The starting design was a 75-residue helical minibinder, modelled against the ribosomal protein S18 acetylase RimI-like enzyme from Tepidiforma. All structures and binding effects described here were computed, and none was measured.

Target sequence: MNETGDVSGVSIEEAALCDAVALVRLINLAYRVEDFFKAVDRTSLAEVRACFEREQFLVARDSEDELLGCIRFSAAPPEGHFGMLAVHPDAQGRGIARRLIESVEARCCQAGCRSLTLEVASPRTELLPLYQRFGFRVAGTRPWPDHALHELKQPAHFIVMSKSLTQPPAEGTHG

Starting binder sequence: MTEEEREEAEFEIRAMLRELLYLMSMATDAATIAKVKAQYDKVMARVRELGLPLFEDITQQIWEVFARQHGLKTN

The binder rested on the target through helices 1 and 3. From helix 1, R14, R18 and L21 met the target between S122 and E126, with L21 also reaching H157 and I159, while binder Y22, S25 and M26 gathered around the target's loop residue P155. From helix 3, L54, F55 and I58 covered the target helix around P129, and binder Q61, V65 and Q69 followed the target strand from R137 to T141. Each mutant was made from the best binder so far, called the parent sequence, and compared with it.

The first mutant changed I to Y at position 62, in helix 3, where isoleucine only grazed target L128 and V138. Predicted binding was greatly reduced. No reliable bound arrangement emerged, possibly because the ring needed more room than the site offered.

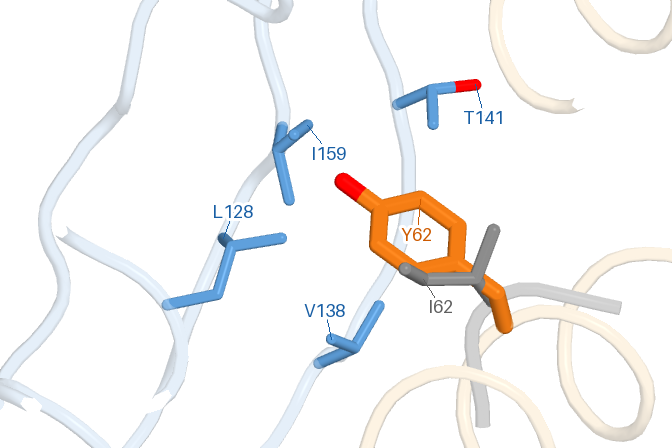
I to Y at position 62, with the old side chain in gray, the new one in orange, and target L128, V138, T141 and I159 in blue. Each close-up shows one of several predicted models, with close polar atoms joined by dashes; the text follows the consensus of the predictions, so the two can differ.

The same isoleucine, with its light touch on target L128 and V138, was next replaced in I to L at position 62. This was computed to be favorable, and the mutant became the parent sequence. L62 packed against target V138 and I159; elsewhere, binder R14 gained contact with target T125 and binder S25 lost target P155. Since the two side chains are equal in size, leucine's different branching probably suited this hydrophobic patch better.

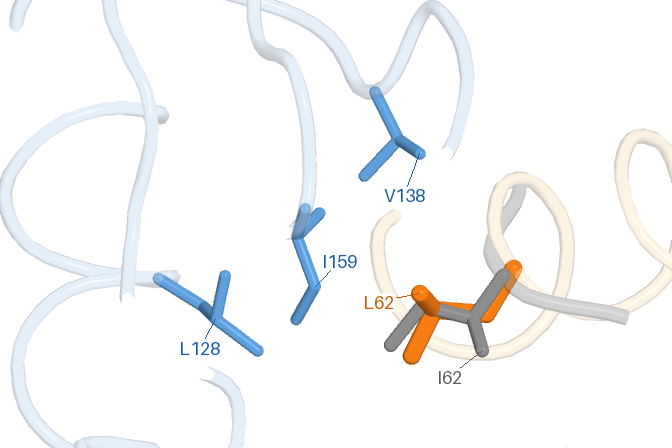
I to L at position 62, beside target L128, V138 and I159.

In helix 1, L to K at position 17 replaced a leucine in marginal contact with target T125. The substitution was computed to be strongly unfavorable, and the complex could not be modelled with confidence. So faint a contact does not explain the loss, though burying a charge at the interface or within the binder may have been costly.

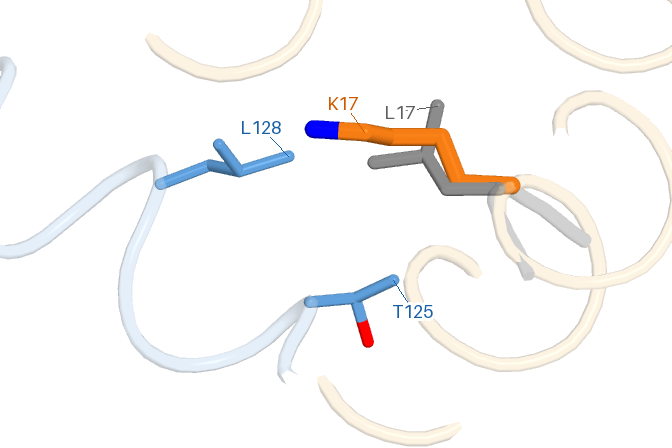
L to K at position 17, overlaid on the parent's pose near target T125 and L128.

Binder L21, a turn further along, lay against target S122, H157 and I159. With L to F at position 21, predicted binding was reduced. The ring kept those partners and added target T125 and L128, but binder S25, L54 and Q69 lost contacts with target H157, Q132 and T141, respectively. Accommodating the extra bulk may have shifted both helices.

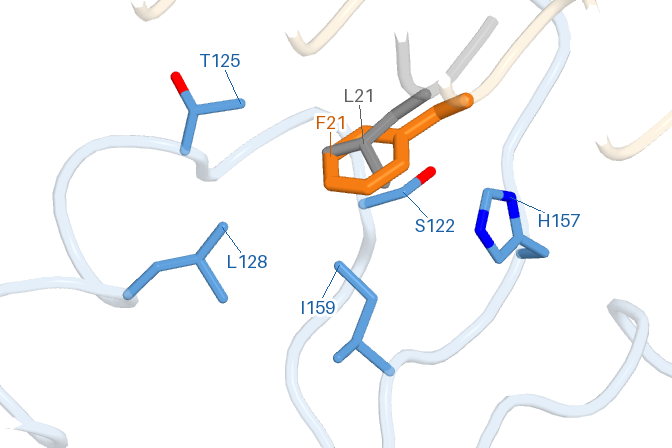
L to F at position 21, among target S122, T125, L128, H157 and I159.

V to S at position 65 altered a helix 3 residue that covered target V138, A139 and G140. Predicted binding was reduced. Serine only skimmed that strand, suggesting that valine's nonpolar surface had provided useful packing.

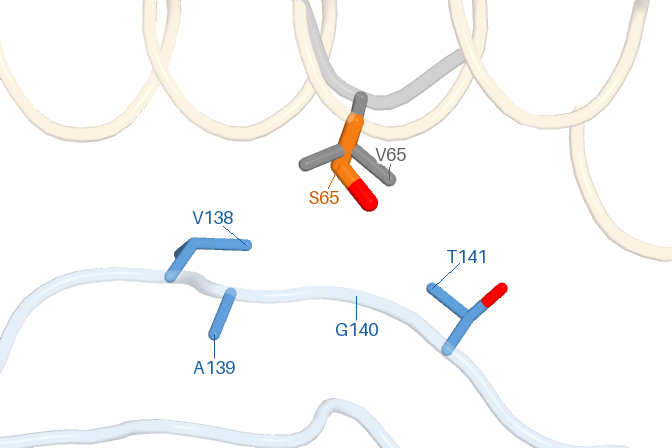
V to S at position 65, along the target strand from V138 to T141.

Binder Q61, also in helix 3, packed against target R137 and V138 and hydrogen-bonded to the V138 backbone. Changing Q to L at position 61 was computed to be unfavorable. Leucine retained the packing without the hydrogen bond, and binder S25 lost target H157. Binder D57 gained a hydrogen bond to target Q132 and a salt bridge to R137, which apparently did not compensate for placing a nonpolar side chain beside polar backbone.

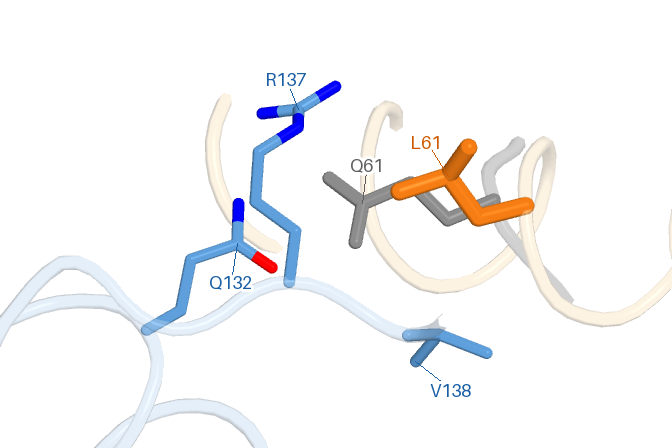
Q to L at position 61, with target Q132, R137 and V138.

Another mutant, Q to R at position 61, replaced the same glutamine at target R137 and V138. Predicted binding was essentially unchanged, and the parent sequence was kept. Arginine packed on both residues despite the like charge of R137, and the same binder D57 contacts appeared. It too lacked the backbone hydrogen bond, so polarity may have mattered more here than that particular bond.

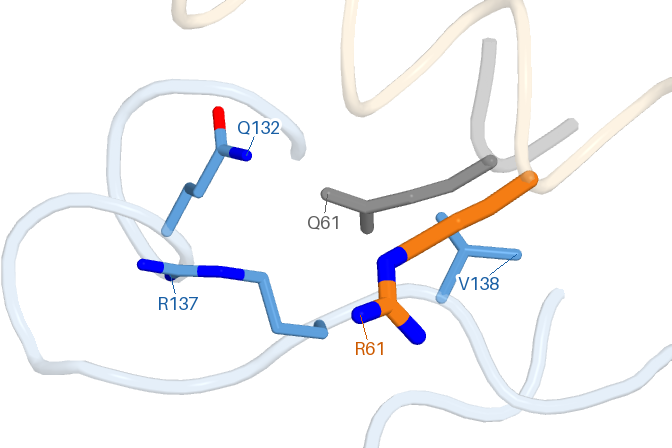
Q to R at position 61, with target Q132, R137 and V138.

Back in helix 1, L to R at position 21 exchanged the leucine lying on target S122, H157 and I159. Predicted binding was sharply reduced, with no dependable placement of the binder. A long, charged side chain was probably hard to fit and hydrate in this space.

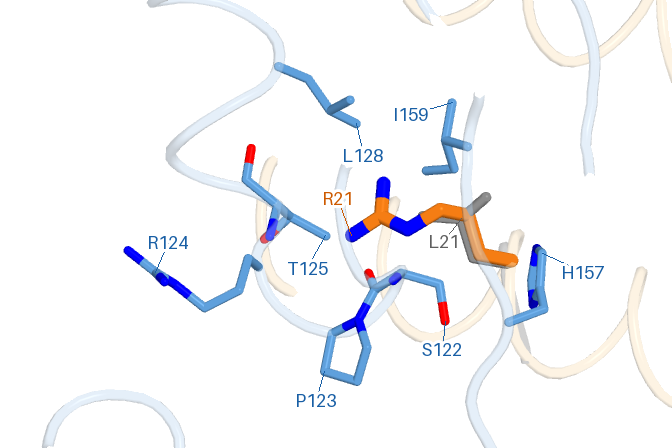
L to R at position 21, overlaid on the parent's pose near target S122 to T125, L128, H157 and I159.

L to E at position 21 put the opposite charge in place of leucine's contacts with target S122, H157 and I159. It was computed to be highly unfavorable. Glutamate hydrogen-bonded to H157 and touched I159, but binder R18 and S25 lost their packing on target T125 and H157, respectively. The new bond likely could not repay the cost of stripping water from a carboxylate.

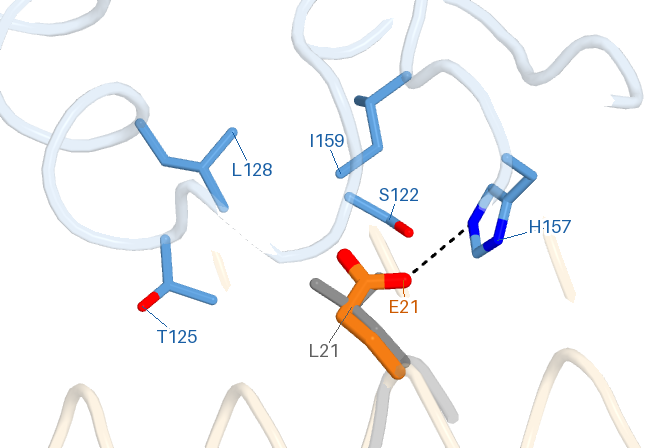
L to E at position 21, among target S122, T125, L128, H157 and I159.

The leucine facing target S122, H157 and I159 was then changed from L to Y at position 21. Predicted binding was reduced by a wide margin, and the bound geometry was uncertain. Tyrosine may have combined the crowding of phenylalanine with a hydroxyl that was costly to bury.

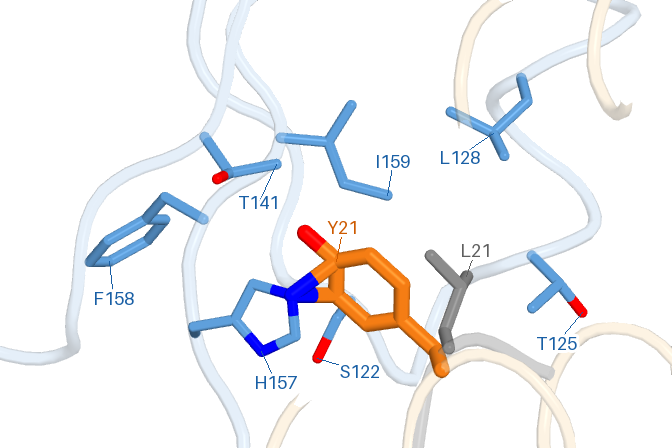
L to Y at position 21, with target S122, T125, L128, T141 and H157 to I159.

Earlier in helix 1, R to L at position 14 replaced an arginine resting on target T125 and E126. Predicted binding was improved, and L14 joined L62 in the parent sequence. Leucine kept both contacts, reached target P129 and hydrogen-bonded to T125 through its own backbone. Binder S25 regained target P155 and traded packing on H157 for a hydrogen bond, while binder R18 stopped packing on target T125. A compact nonpolar residue seemed to seat better against this target helix.

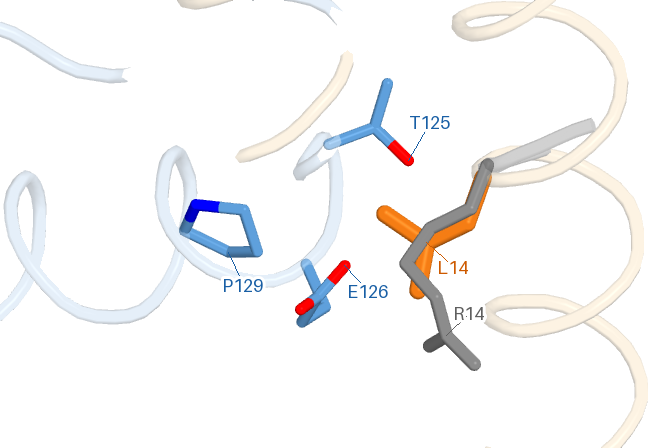
R to L at position 14, facing target T125, E126 and P129.

Binder L54, in helix 3, contacted target P129, Q132 and R133. After L to P at position 54, predicted binding was about the same, and the substitution was not carried forward. The packing gave way to a hydrogen bond between the binder backbone and target Q132. Either that bond compensated, or leucine had contributed little.

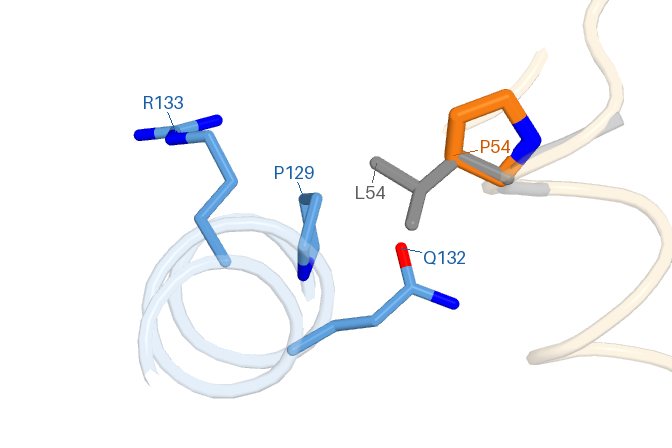
L to P at position 54, next to target P129, Q132 and R133.

In the current parent sequence, binder L21 touched target S122 and I159. The substitution of L to N at position 21 was computed to be favorable and was retained alongside L14 and L62. Asparagine packed on target S122 and hydrogen-bonded to its backbone, and binder R18 gained contact with target F36. A small neutral amide could plausibly satisfy the loop backbone without the bulk or charge of the earlier replacements.

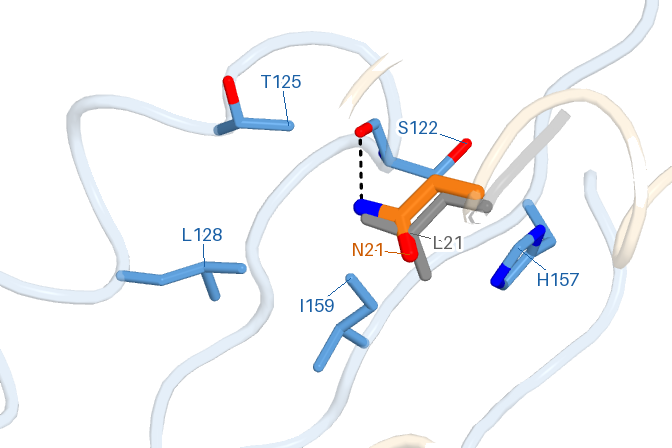
L to N at position 21, among target S122, T125, L128, H157 and I159.

Next came R to P at position 18, where the helix 1 arginine leaned on target F36. Predicted binding was reduced. Proline touched target T125, but binder L14 lost its hydrogen bond to T125 and its packing on T125 and E126. Lacking a backbone amide hydrogen, proline probably distorted the helix and displaced the preceding turn.

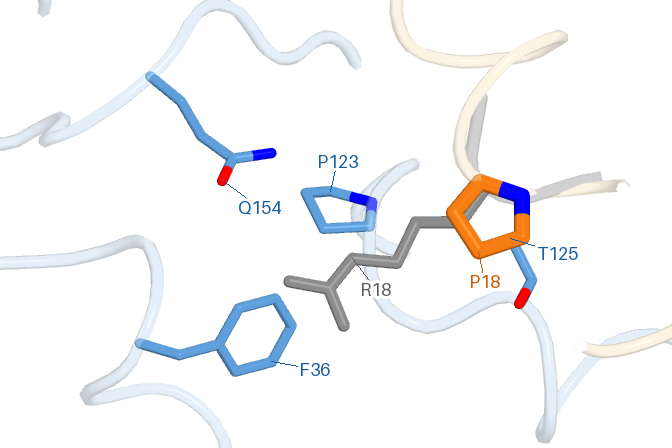
R to P at position 18, with target F36, P123, T125 and Q154.

Binder V65 by now sat against target G140. Substituting V to Y at position 65 was computed to be unfavorable. Tyrosine spread over target V138, A139 and G140 and hydrogen-bonded to the A139 backbone, while binder Q61 lost target R137. The contacts alone do not explain the decline, but together with the serine result it suggested a preference for a compact nonpolar residue.

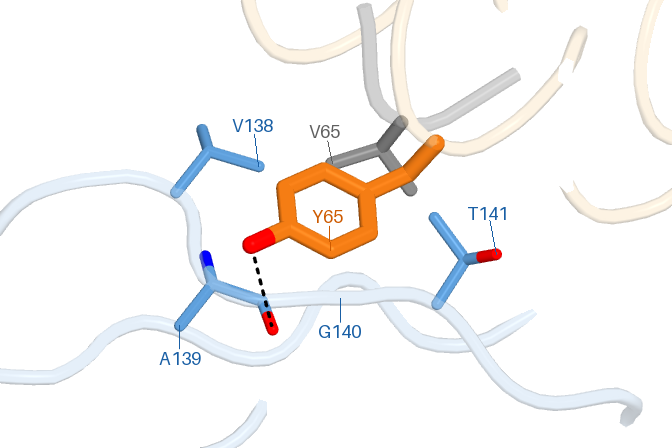
V to Y at position 65, along the target strand from V138 to T141.

L to Y at position 62 replaced the leucine packed against target V138 and I159. Predicted binding was greatly reduced. Tyrosine kept I159 and hydrogen-bonded to target H157 but lost V138, and binder R18 formed a salt bridge with target E126. Tyrosine had now fared badly here in two backgrounds, consistent with a site suited to a smaller aliphatic side chain.

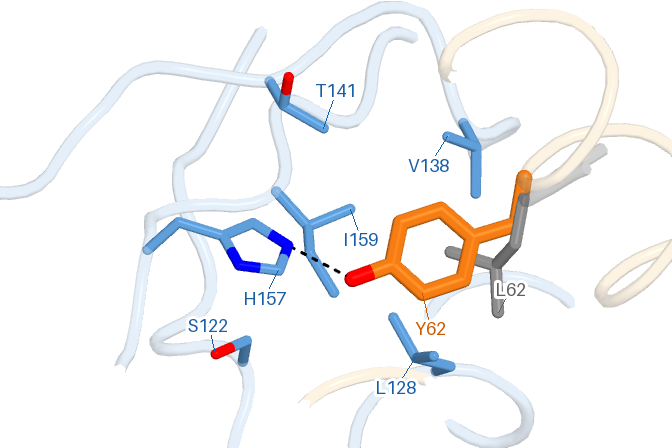
L to Y at position 62, surrounded by target S122, L128, V138, T141, H157 and I159.

R to Q at position 18 exchanged the arginine touching target F36. Predicted binding was effectively unchanged, so the parent sequence stood. Glutamine hydrogen-bonded to the backbone of target P123 instead, suggesting that a helix-compatible residue mattered more here than a positive charge.

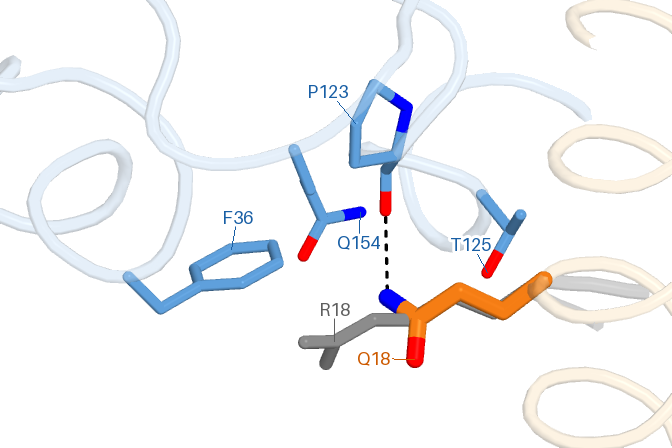
R to Q at position 18, with target F36, P123, T125 and Q154.

The best design overall combined R to L at position 14, L to N at position 21 and I to L at position 62. Its predicted binding was greatly improved over the start, and its interface was modelled with confidence.

Final binder sequence: MTEEEREEAEFEILAMLRELNYLMSMATDAATIAKVKAQYDKVMARVRELGLPLFEDITQQLWEVFARQHGLKTN

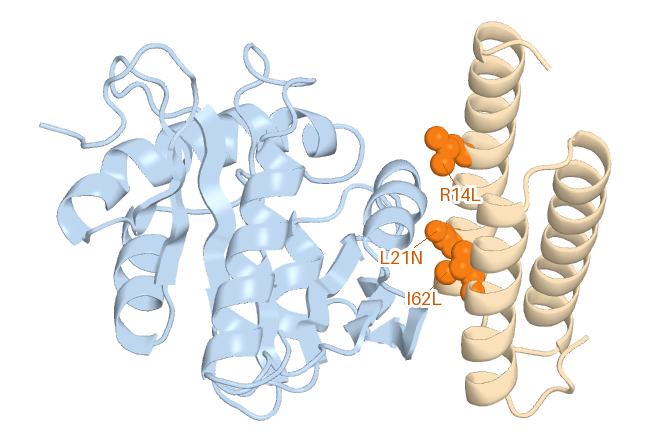
The whole final complex, with the target in pale blue, the binder in pale orange and the side chains that differ from the start as orange spheres.

Against this target, the predictions favor modestly sized nonpolar side chains at three binder positions: leucine at 14 against target T125, E126 and P129, leucine at 62 against V138 and I159, and valine at 65 over G140. They favor a small neutral amide at 21, bonded to the target S122 backbone, and a polar residue, glutamine or arginine, at 61. Positions 18 and 54 appear more permissive, accepting glutamine and proline, respectively. The final model also has binder Y22, S25 and M26 around target P155, binder F55 and I58 on target P129, and a salt bridge from binder E10 to target R133, although no mutant tested these positions.

The predictions disfavor aromatic or charged residues at 21, tyrosine at 62 or 65, serine at 65, leucine at 61, lysine at 17 and proline at 18. Extra contacts from a larger side chain often accompanied weaker predicted binding, so matching size and polarity to each site appears to be the better guide.